User: What surface does this antibody Fv cover on its target, a DUF5680 domain-containing protein from an Anaerolineae bacterium?

Target: MDLRELERFIILAREHTCLGRSRRLPPERPGAVEIVYREGSLSYRDSYFGQNRLIGQEVVRRAGTVVWGMNYLILIHDLPLAGEELAAFLQRAQLARYRERRLLGPHLFQERNLRYEDRNQGDLAFFQGETQVFYQQEELFRMHYCGGLVR

Starting Fv: VH: EVQLVQSGAEVKKPGDSLKISCKGSGYTFTDHHIGWVRQKPGKGLEWMGIISPKRDYTRYSPSSLGQVSISVDKSISTAYLQWSSLKASDTAMYYCARIDSYFVGRKFSDHFDYWGQGTLVTVSS VL: QSVLTQPPSVSAAPGQKVTISCSGSNSIIGSSYVSWYQQLPETAPKLLIYEDDQRASGIPDRFSGSKSGTSATLGITGLQTGDEADYYCGTFDISLSAYVFGTGTKVTVL

Computed backbone of the complex, before any changes:
């Protein structure tokens, strides 16, 4: 599986998750929330614990064998707006990047009082990065992530 | 145990002011938003607005904006709903409810997990 | 203006199953989690279901929730006389930046 094929699938899986088309499963790990998307021999699983402080992992399998993963840690502060508005903004910001058919590289997205900033280093094989959302100058959301190929 | 205890029933005339209360206990008051929901006689539930005690942030439904005021006093764990001039159409049962709000499945869940007993407000001449 | 439409009433005999639909636009039901509330006669509402299909604490498993497309459904199996109440769906409408309750459904146990 080359990196282009992997990137296409991760984008597709994340788009489906953003659009509510992925399945939430009974978790394999007690207390986790797990979401799955499948296309042929490829599967994507997002598994995490917590609510406003989350720790989780995305994993891609090809024919049952793990080929890629990403670990993440999220902090969501107390909000000056409805949480659904933050979630919808995150989705629009992420979908804007996916329309460019890429997962990595710097990304800035802004609407009125909300600003999404993502910065990362490396490539799909080995990367790390950080996403922040600000309301005016105040941080609402922060994610640290790292991941790469598993083989 | 989480409880929301509301002030007692009110009988008022059009033009009167009114402030009703909702006292939270059994949890950290500033960790949750409080919502106000009205139910006119024989009608369904209607969301009026919310307040974040921690951020002193409020949001009103279109029908409530400019008609009522939502506030908190964090020192006594109490939320308020206030009218400067009541109308007969304000006759309703008013509930406060605690909001459980969190990020899950790439969305936010907002739901009213604990409710006060209600305050009946009757406005008649 | 956004409306969450429910049937005005449903009825069944004790022990039977009822389902209550909650329909709205994709900007409401499709984009946000749905909750369900029970209001027994002359009482405050009580949370039954949140996150589309998660039962609140203390709610028996004969209450269930599901969502498909722009419609959510509350199911009640093993209907009991104590289930006679009004039932409301609720969700956040992103387009209005507002929470919206459904029109309500009266469940009658025959």
């Amino acid at each position: 599986m080359d990196l282009r094929e992997l990137e296409r699938f991760i984008i597709l899986a994340r788009e489906h998750t953003c659009l509510g088309r992925s399945r939430r499963l009974p978790p394999e790990r007690p207390g986790a929330v797990e979401i799955v998307y499948r296309e042929g021999s490829l599967s994507y699983r997002d598994s995490y614990f917590g609510q406003n402080r989350l720790i989780g992992q995305e994993v891609v399998r090809r024919a049952g064998t793990v080929v890629w993963g990403m670990n993440y840690l999220i902090l969501i502060h107390d909000l000056p707006l409805a949480g659904e508005e933050l979630a919808a903004f995150l989705q629009r910001a992420q979908l804007a990047r996916y329309r460019e058919r890429r997962l990595l590289g710097p990304h800035l997205f802004q609407e009125r009082n909300l600003r999404y900033e993502d910065r990362n280093q490396g490539d799909l094989a080995f990367f790390q990065g950080e996403t922040q959302v600000f309301y005016q100058q105040e941080e609402l959301f922060r994610m640290h992530y790292c991941g790469g190929l598993v083989r | 145990e989480v409880q929301l205890v509301q002030s007692g029933a009110e009988v008022k005339k059009p033009g009167d002011s009114l402030k009703i209360s909702c006292k939270g206990s059994g949890y950290t008051f500033t960790d949750h938003h409080i919502g106000w929901v009205r139910q006119k006689p024989g009608k369904g539930l209607e969301w009026m607005g919310i307040i974040s005690p921690k951020r002193d942030y409020t949001r009103y439904s279109p029908s409530s904006l400019g008609q009522v005021s939502i506030s908190v006093d964090k020192s006594i764990s109490t939320a308020y709903l206030q009218w400067s001039s009541l109308k007969a159409s304000d006759t309703a049962m008013y509930y406060c409810a605690r909001i459980d709000s969190y990020f899950v499945g790439r969305k936010f869940s907002d739901h009213f997990d604990y409710w006060g007993q209600g305050t009946l407000v009757t406005v008649s001449s | 203006q956004s409306v969450l439409t429910q049937p005005p009433s449903v009825s069944a005999a004790p022990g039977q199953k009822v389902t209550i639909s909650c329909s709205g636009s994709n900007s409401i039901i499709g984009s946000s989690y749905v909750s369900w509330y029970q209001q027994l006669p002359e009482t405050a509402p009580k949370l039954l279901i949140y996150e589309d299909d998660q039962r609140a604490s203390g709610i028996p498993d004969r209450f269930s929730g599901s969502k498909s497309g722009t419609s959510a459904t509350l199911g009640i199996t093993g209907l009991q006389t104590g289930d006679e109440a009004d039932y409301y769906c609720g969700t956040f409408d992103i387009s209005l930046s507002a929470y919206v309750f459904g029109t309500g459904t009266k469940v009658t146990v025959l």

Expert: It covers several strands and a neighbouring loop and helix. Numbering is sequential along each chain; H: and L: mark heavy and light residues, and target residues have no prefix. CDR-H3 reaches the strands, where H:Arg106 forms salt bridges with Asp46 and Glu58. CDR-H2 meets the loop around Asp78, and CDR-L3 the helix at Glu84 and Glu85. All structures and outcomes here are computed, not measured.

User: Binding after H:p.His33Arg/H:p.Gly105Leu: up, down or flat?

Expert: Up, in the prediction, and this candidate becomes the working design. H:His33 only grazes Asp78 and Leu79, whereas the longer arginine hydrogen-bonds to the Leu81 backbone. H:Leu105 keeps glycine's backbone bond to Tyr48 and adds contact with Arg23, Arg24, Val33 and Ile35, plausibly covering a greasy patch. Either mutation could be responsible.

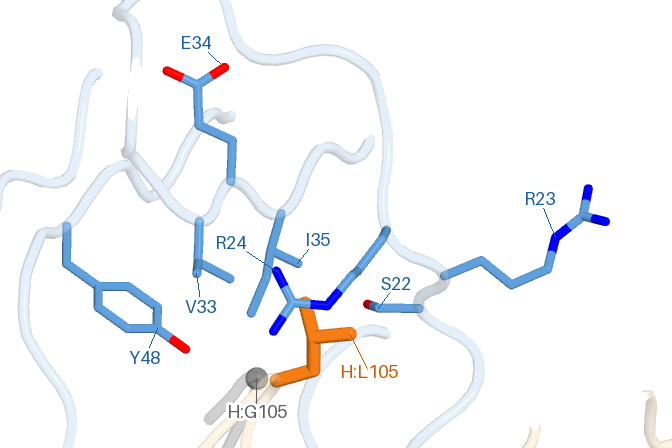
H:p.Gly105Leu near Arg24, Val33 and Ile35, with the old residue gray, the new one orange and the target blue. Here and below, any dashes link polar atoms that lie close in one sampled model; some don't hold up in repeat predictions, and the text doesn't count them.

User: Does the H:p.Thr30Ser/H:p.Tyr102Ser variant hold the target more tightly?

Expert: Seemingly not; its predicted grip loosens greatly. H:Thr30 hardly meets Asp78, while H:Tyr102 rests against Gln51. Losing that ring is the likelier cause, but the candidate has no reliable modelled position to inspect.

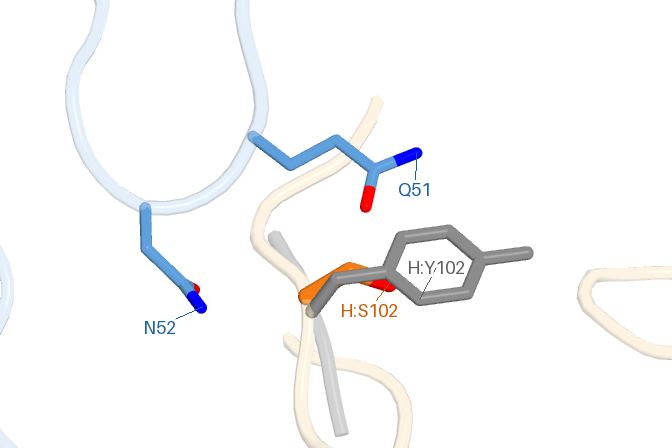
H:p.Tyr102Ser beside Gln51 and Asn52.

User: Say whether H:p.Arg33Leu/H:p.Tyr102Val raises binding.

Expert: It doesn't; it lowers predicted binding sharply. H:Leu33 touches Leu81 but cannot donate arginine's side-chain hydrogen bond. H:Val102 still meets Gln51, while H:Ser52 and H:Lys54 lose Asp78. The two mutations' effects cannot be separated.

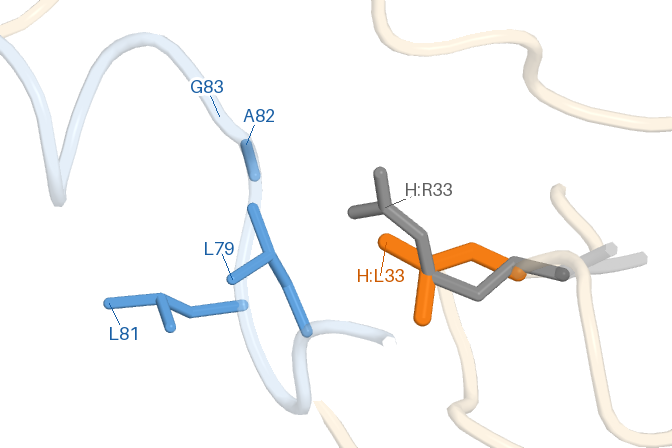
H:p.Arg33Leu beside Leu79 and Leu81.

User: Suppose H:p.Tyr57Phe/H:p.Phe108Thr were present. Would this be a poorer binder?

Expert: Yes, a far poorer one, as modelled. Position H:57 keeps Pro80 but loses Tyr135. H:Phe108 lies against Ile76, Leu79, Gly83, Glu84, Leu86 and Ala87; threonine retains only Gly83, probably leaving this largely nonpolar hollow underfilled.

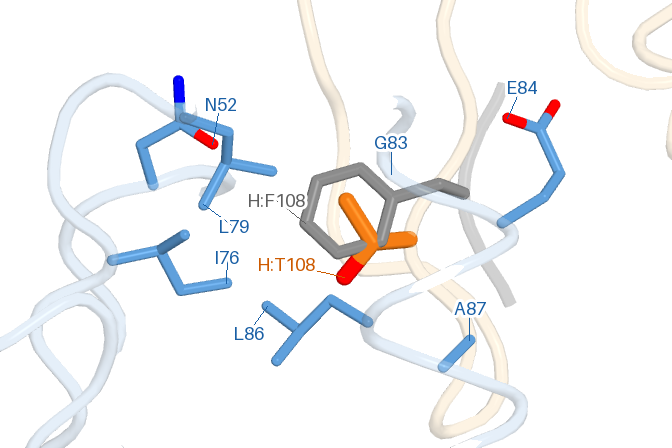
H:p.Phe108Thr among Ile76, Leu79 and Gly83.

User: Does H:p.Phe103Ser/H:p.Leu105Ile make the association less stable?

Expert: Yes, it is predicted to be much less stable. H:Ser103 hydrogen-bonds to the Gln51 backbone and touches Ile76, but loses phenylalanine's contact with Leu54. H:Ile105 leaves the Val33 patch and Tyr48 for Ile74, suggesting that the loop sits differently.

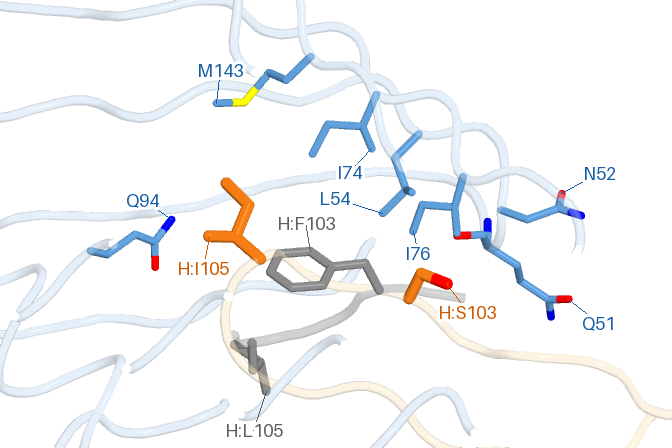
H:p.Phe103Ser/H:p.Leu105Ile near Gln51, Ile74 and Ile76, with the old binder overlaid on the new pose.

User: Were the binder to carry H:p.Tyr57Leu/H:p.Phe108His, how would it fare?

Expert: Likely far worse than the working design. H:Leu57 keeps Pro80 but not Tyr135, and H:His108 touches only Gly83. A ring alone may not suffice at H:108, since histidine is smaller and more polar than phenylalanine, though the other mutation may contribute.

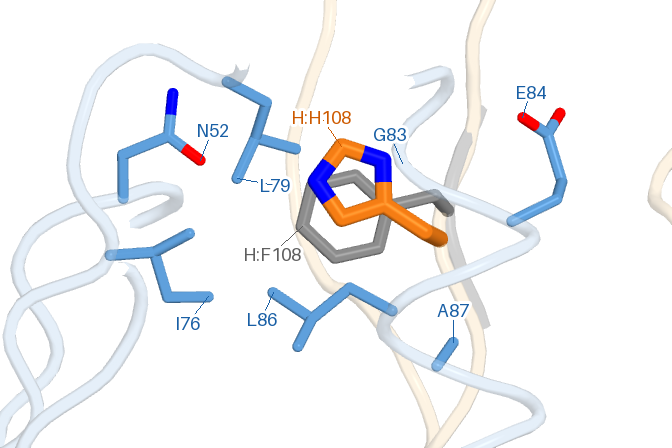
H:p.Phe108His among Ile76, Leu79 and Gly83.

User: Up, down or flat after H:p.Thr30Lys/H:p.Lys107Tyr?

Expert: Predicted binding is well down. H:Thr30 only brushes Asp78, and H:Lys107 likewise Gly20 and Ala87. The candidate cannot be placed with confidence, and those faint contacts don't explain the drop.

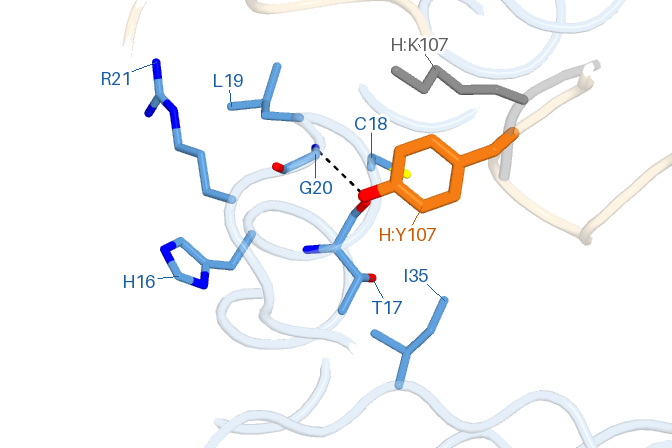
H:p.Lys107Tyr near Thr17 and Gly20.

User: Does the H:p.Leu105Ile/L:p.Tyr99Leu variant grip more tightly?

Expert: Seemingly not; its modelled grip loosens. H:Ile105 keeps Arg24, Val33, Ile35 and the Tyr48 bond but loses Arg23, while L:Leu99 gives up tyrosine's faint contact with Ala82. Isoleucine branches nearer the backbone and may fit less well, but it is not tested alone.

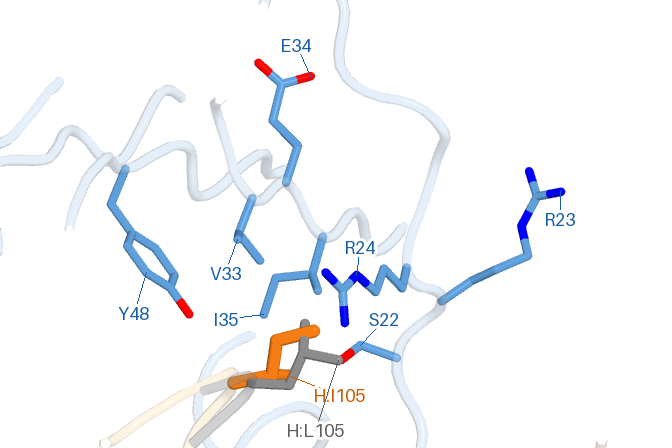
H:p.Leu105Ile near Arg23, Val33 and Ile35.

User: Say whether H:p.Ser52Asn/H:p.Phe103Ile raises binding.

Expert: It doesn't; predicted binding falls steeply. In the working design, H:Ser52 hydrogen-bonds to Asp78, and H:Phe103 lies against Leu54 and Ile76. Isoleucine may be a poor substitute for that broad ring, but with no trustworthy placement the cause stays open.

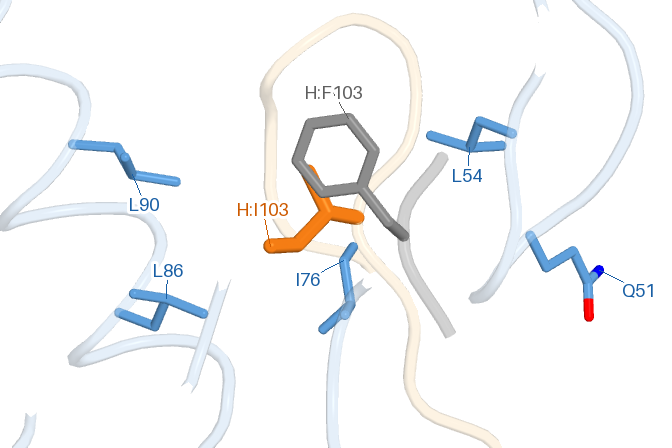
H:p.Phe103Ile near Leu54 and Ile76.

User: Suppose H:p.Val104Leu/L:p.Ser97Leu were present. Would binding be poorer?

Expert: Yes, much poorer by prediction. H:Val104 skims Arg24 and Tyr48, and L:Ser97 hydrogen-bonds to Glu85. Leucine at L:97 cannot give that carboxylate a polar partner, a plausible cost, though the new arrangement is too uncertain to confirm it.

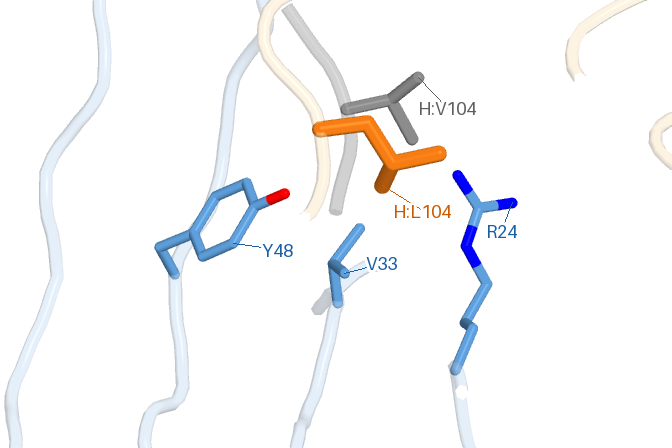
H:p.Val104Leu near Arg24, Val33 and Tyr48.

User: Does H:p.Lys107Tyr/H:p.Phe108Val destabilize the association?

Expert: Yes, computed stability drops heavily, and no dependable binding arrangement emerges. Valine is probably too small for the hollow H:Phe108 occupies. However, both candidates with tyrosine replacing the peripheral H:Lys107 fare badly, so it may share responsibility.

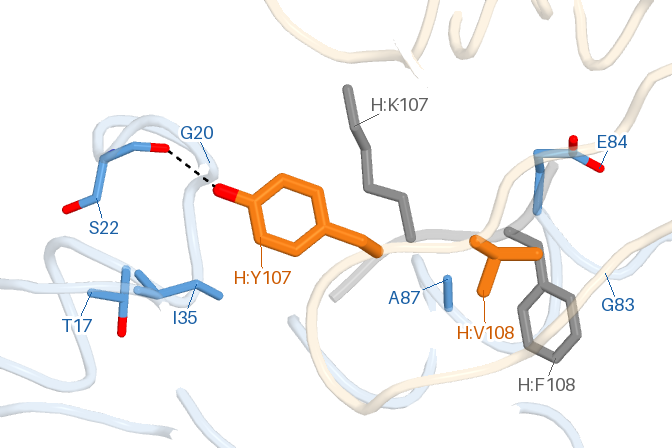
H:p.Lys107Tyr/H:p.Phe108Val near Gly20, Gly83 and Ala87.

User: How would the binder fare with H:p.Phe108Trp?

Expert: Likely better, and this becomes the working design. Tryptophan keeps Ile76, Leu79, Gly83 and Glu84 while giving up Leu86 and Ala87. H:Phe103 now reaches Ala87 and H:Arg33 gains a bond to the Leu79 backbone, although CDR-H2 loses some contact around Tyr135 and Glu138. This single mutation earns the credit, perhaps because its larger hydrophobic ring fills the hollow where threonine, histidine and valine would not.

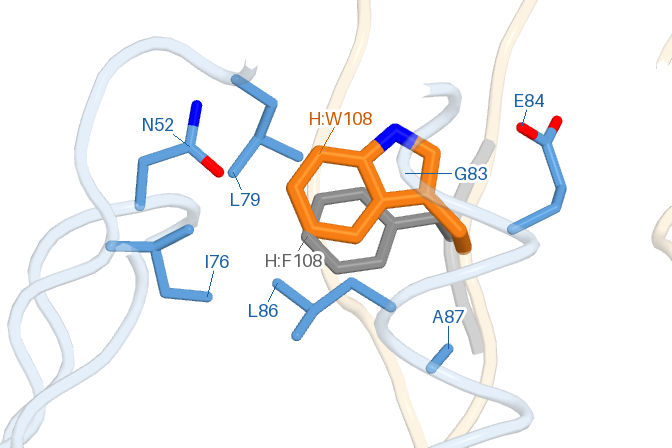
H:p.Phe108Trp among Ile76, Leu79, Gly83 and Glu84.

User: Up, down or flat after H:p.Ser101Glu/H:p.Asp110Ser?

Expert: Up, as predicted, and both mutations join the working design. H:Asp110 puts a negative charge beside Glu84; serine replaces that likely repulsion with a hydrogen bond. H:Glu101 loses serine's backbone bond to Asn52 and scarcely touches it. The chemistry points to H:Ser110, but no candidate isolates it.

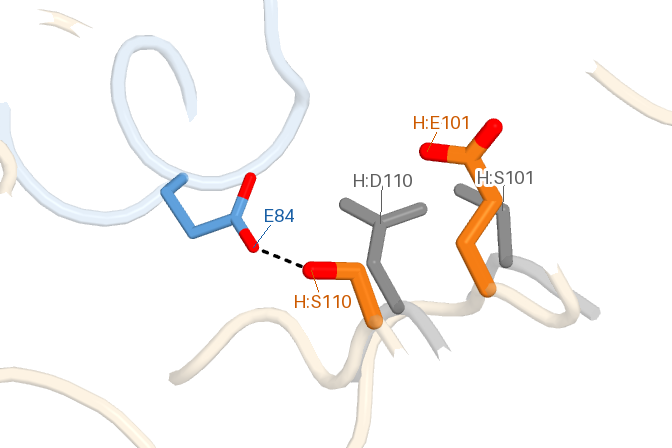
H:p.Ser101Glu/H:p.Asp110Ser, shown with Glu84.

User: Does the H:p.Tyr102Leu variant hold on more tightly?

Expert: Seemingly not; its predicted grip is far looser. Both side chains touch Gln51, so the contacts don't explain it. Tyrosine may support the loop's shape or suit the glutamine's flat amide. This mutation stands alone, and it agrees with the paired serine and valine results.

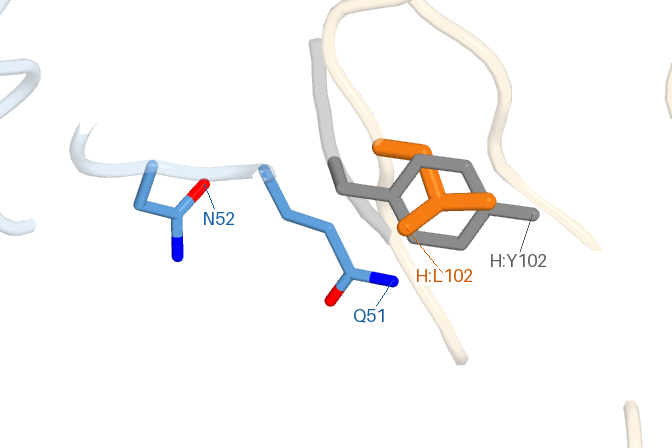
H:p.Tyr102Leu beside Gln51 and Asn52.

User: Which design comes out best, and what does this target want?

Expert: The best carries H:p.His33Arg/H:p.Ser101Glu/H:p.Gly105Leu/H:p.Phe108Trp/H:p.Asp110Ser. It is predicted to bind far better than the start, with a confidently modelled interface.

Final Fv: VH: EVQLVQSGAEVKKPGDSLKISCKGSGYTFTDHRIGWVRQKPGKGLEWMGIISPKRDYTRYSPSSLGQVSISVDKSISTAYLQWSSLKASDTAMYYCARIDEYFVLRKWSSHFDYWGQGTLVTVSS VL: QSVLTQPPSVSAAPGQKVTISCSGSNSIIGSSYVSWYQQLPETAPKLLIYEDDQRASGIPDRFSGSKSGTSATLGITGLQTGDEADYYCGTFDISLSAYVFGTGTKVTVL

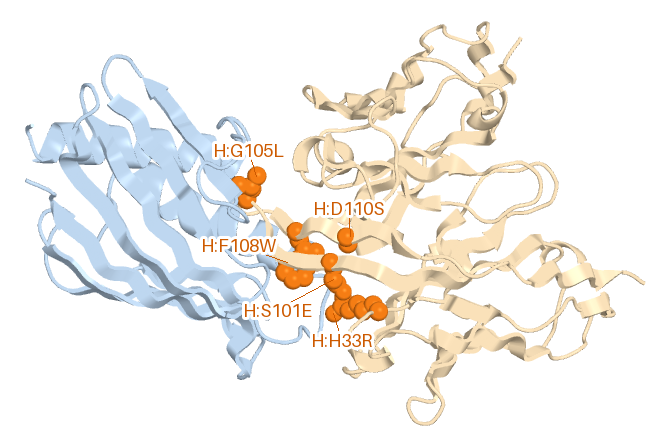
The whole final complex, with the target pale blue, the binder pale orange and side chains that differ from the start as orange spheres.

The predictions favor a CDR-H3 with large hydrophobic side chains: tryptophan at H:108 against Ile76 and Leu79, phenylalanine at H:103 near Ile76, and leucine at H:105 over Val33 and Ile35, plus tyrosine at H:102 beside Gln51. The single mutations at H:102 and H:108 give the clearest evidence.

Around that core, they favor hydrogen-bond donors and complementary charges: H:Arg33 for the Leu79 and Leu81 backbone, H:Ser110 for Glu84 and L:Ser97 for Glu85, with H:Tyr57 against Pro80. The salt bridges from H:Arg106 to Asp46 and Glu58, H:Arg55 to Glu138 and L:Glu51 to Arg24 persist, though no mutation tests them.

The predictions argue against replacing H:Tyr102 and, less firmly because those mutations come in pairs, against shrinking H:103 or H:108, using isoleucine at H:105 or tyrosine at H:107, and placing a negative charge beside Glu84.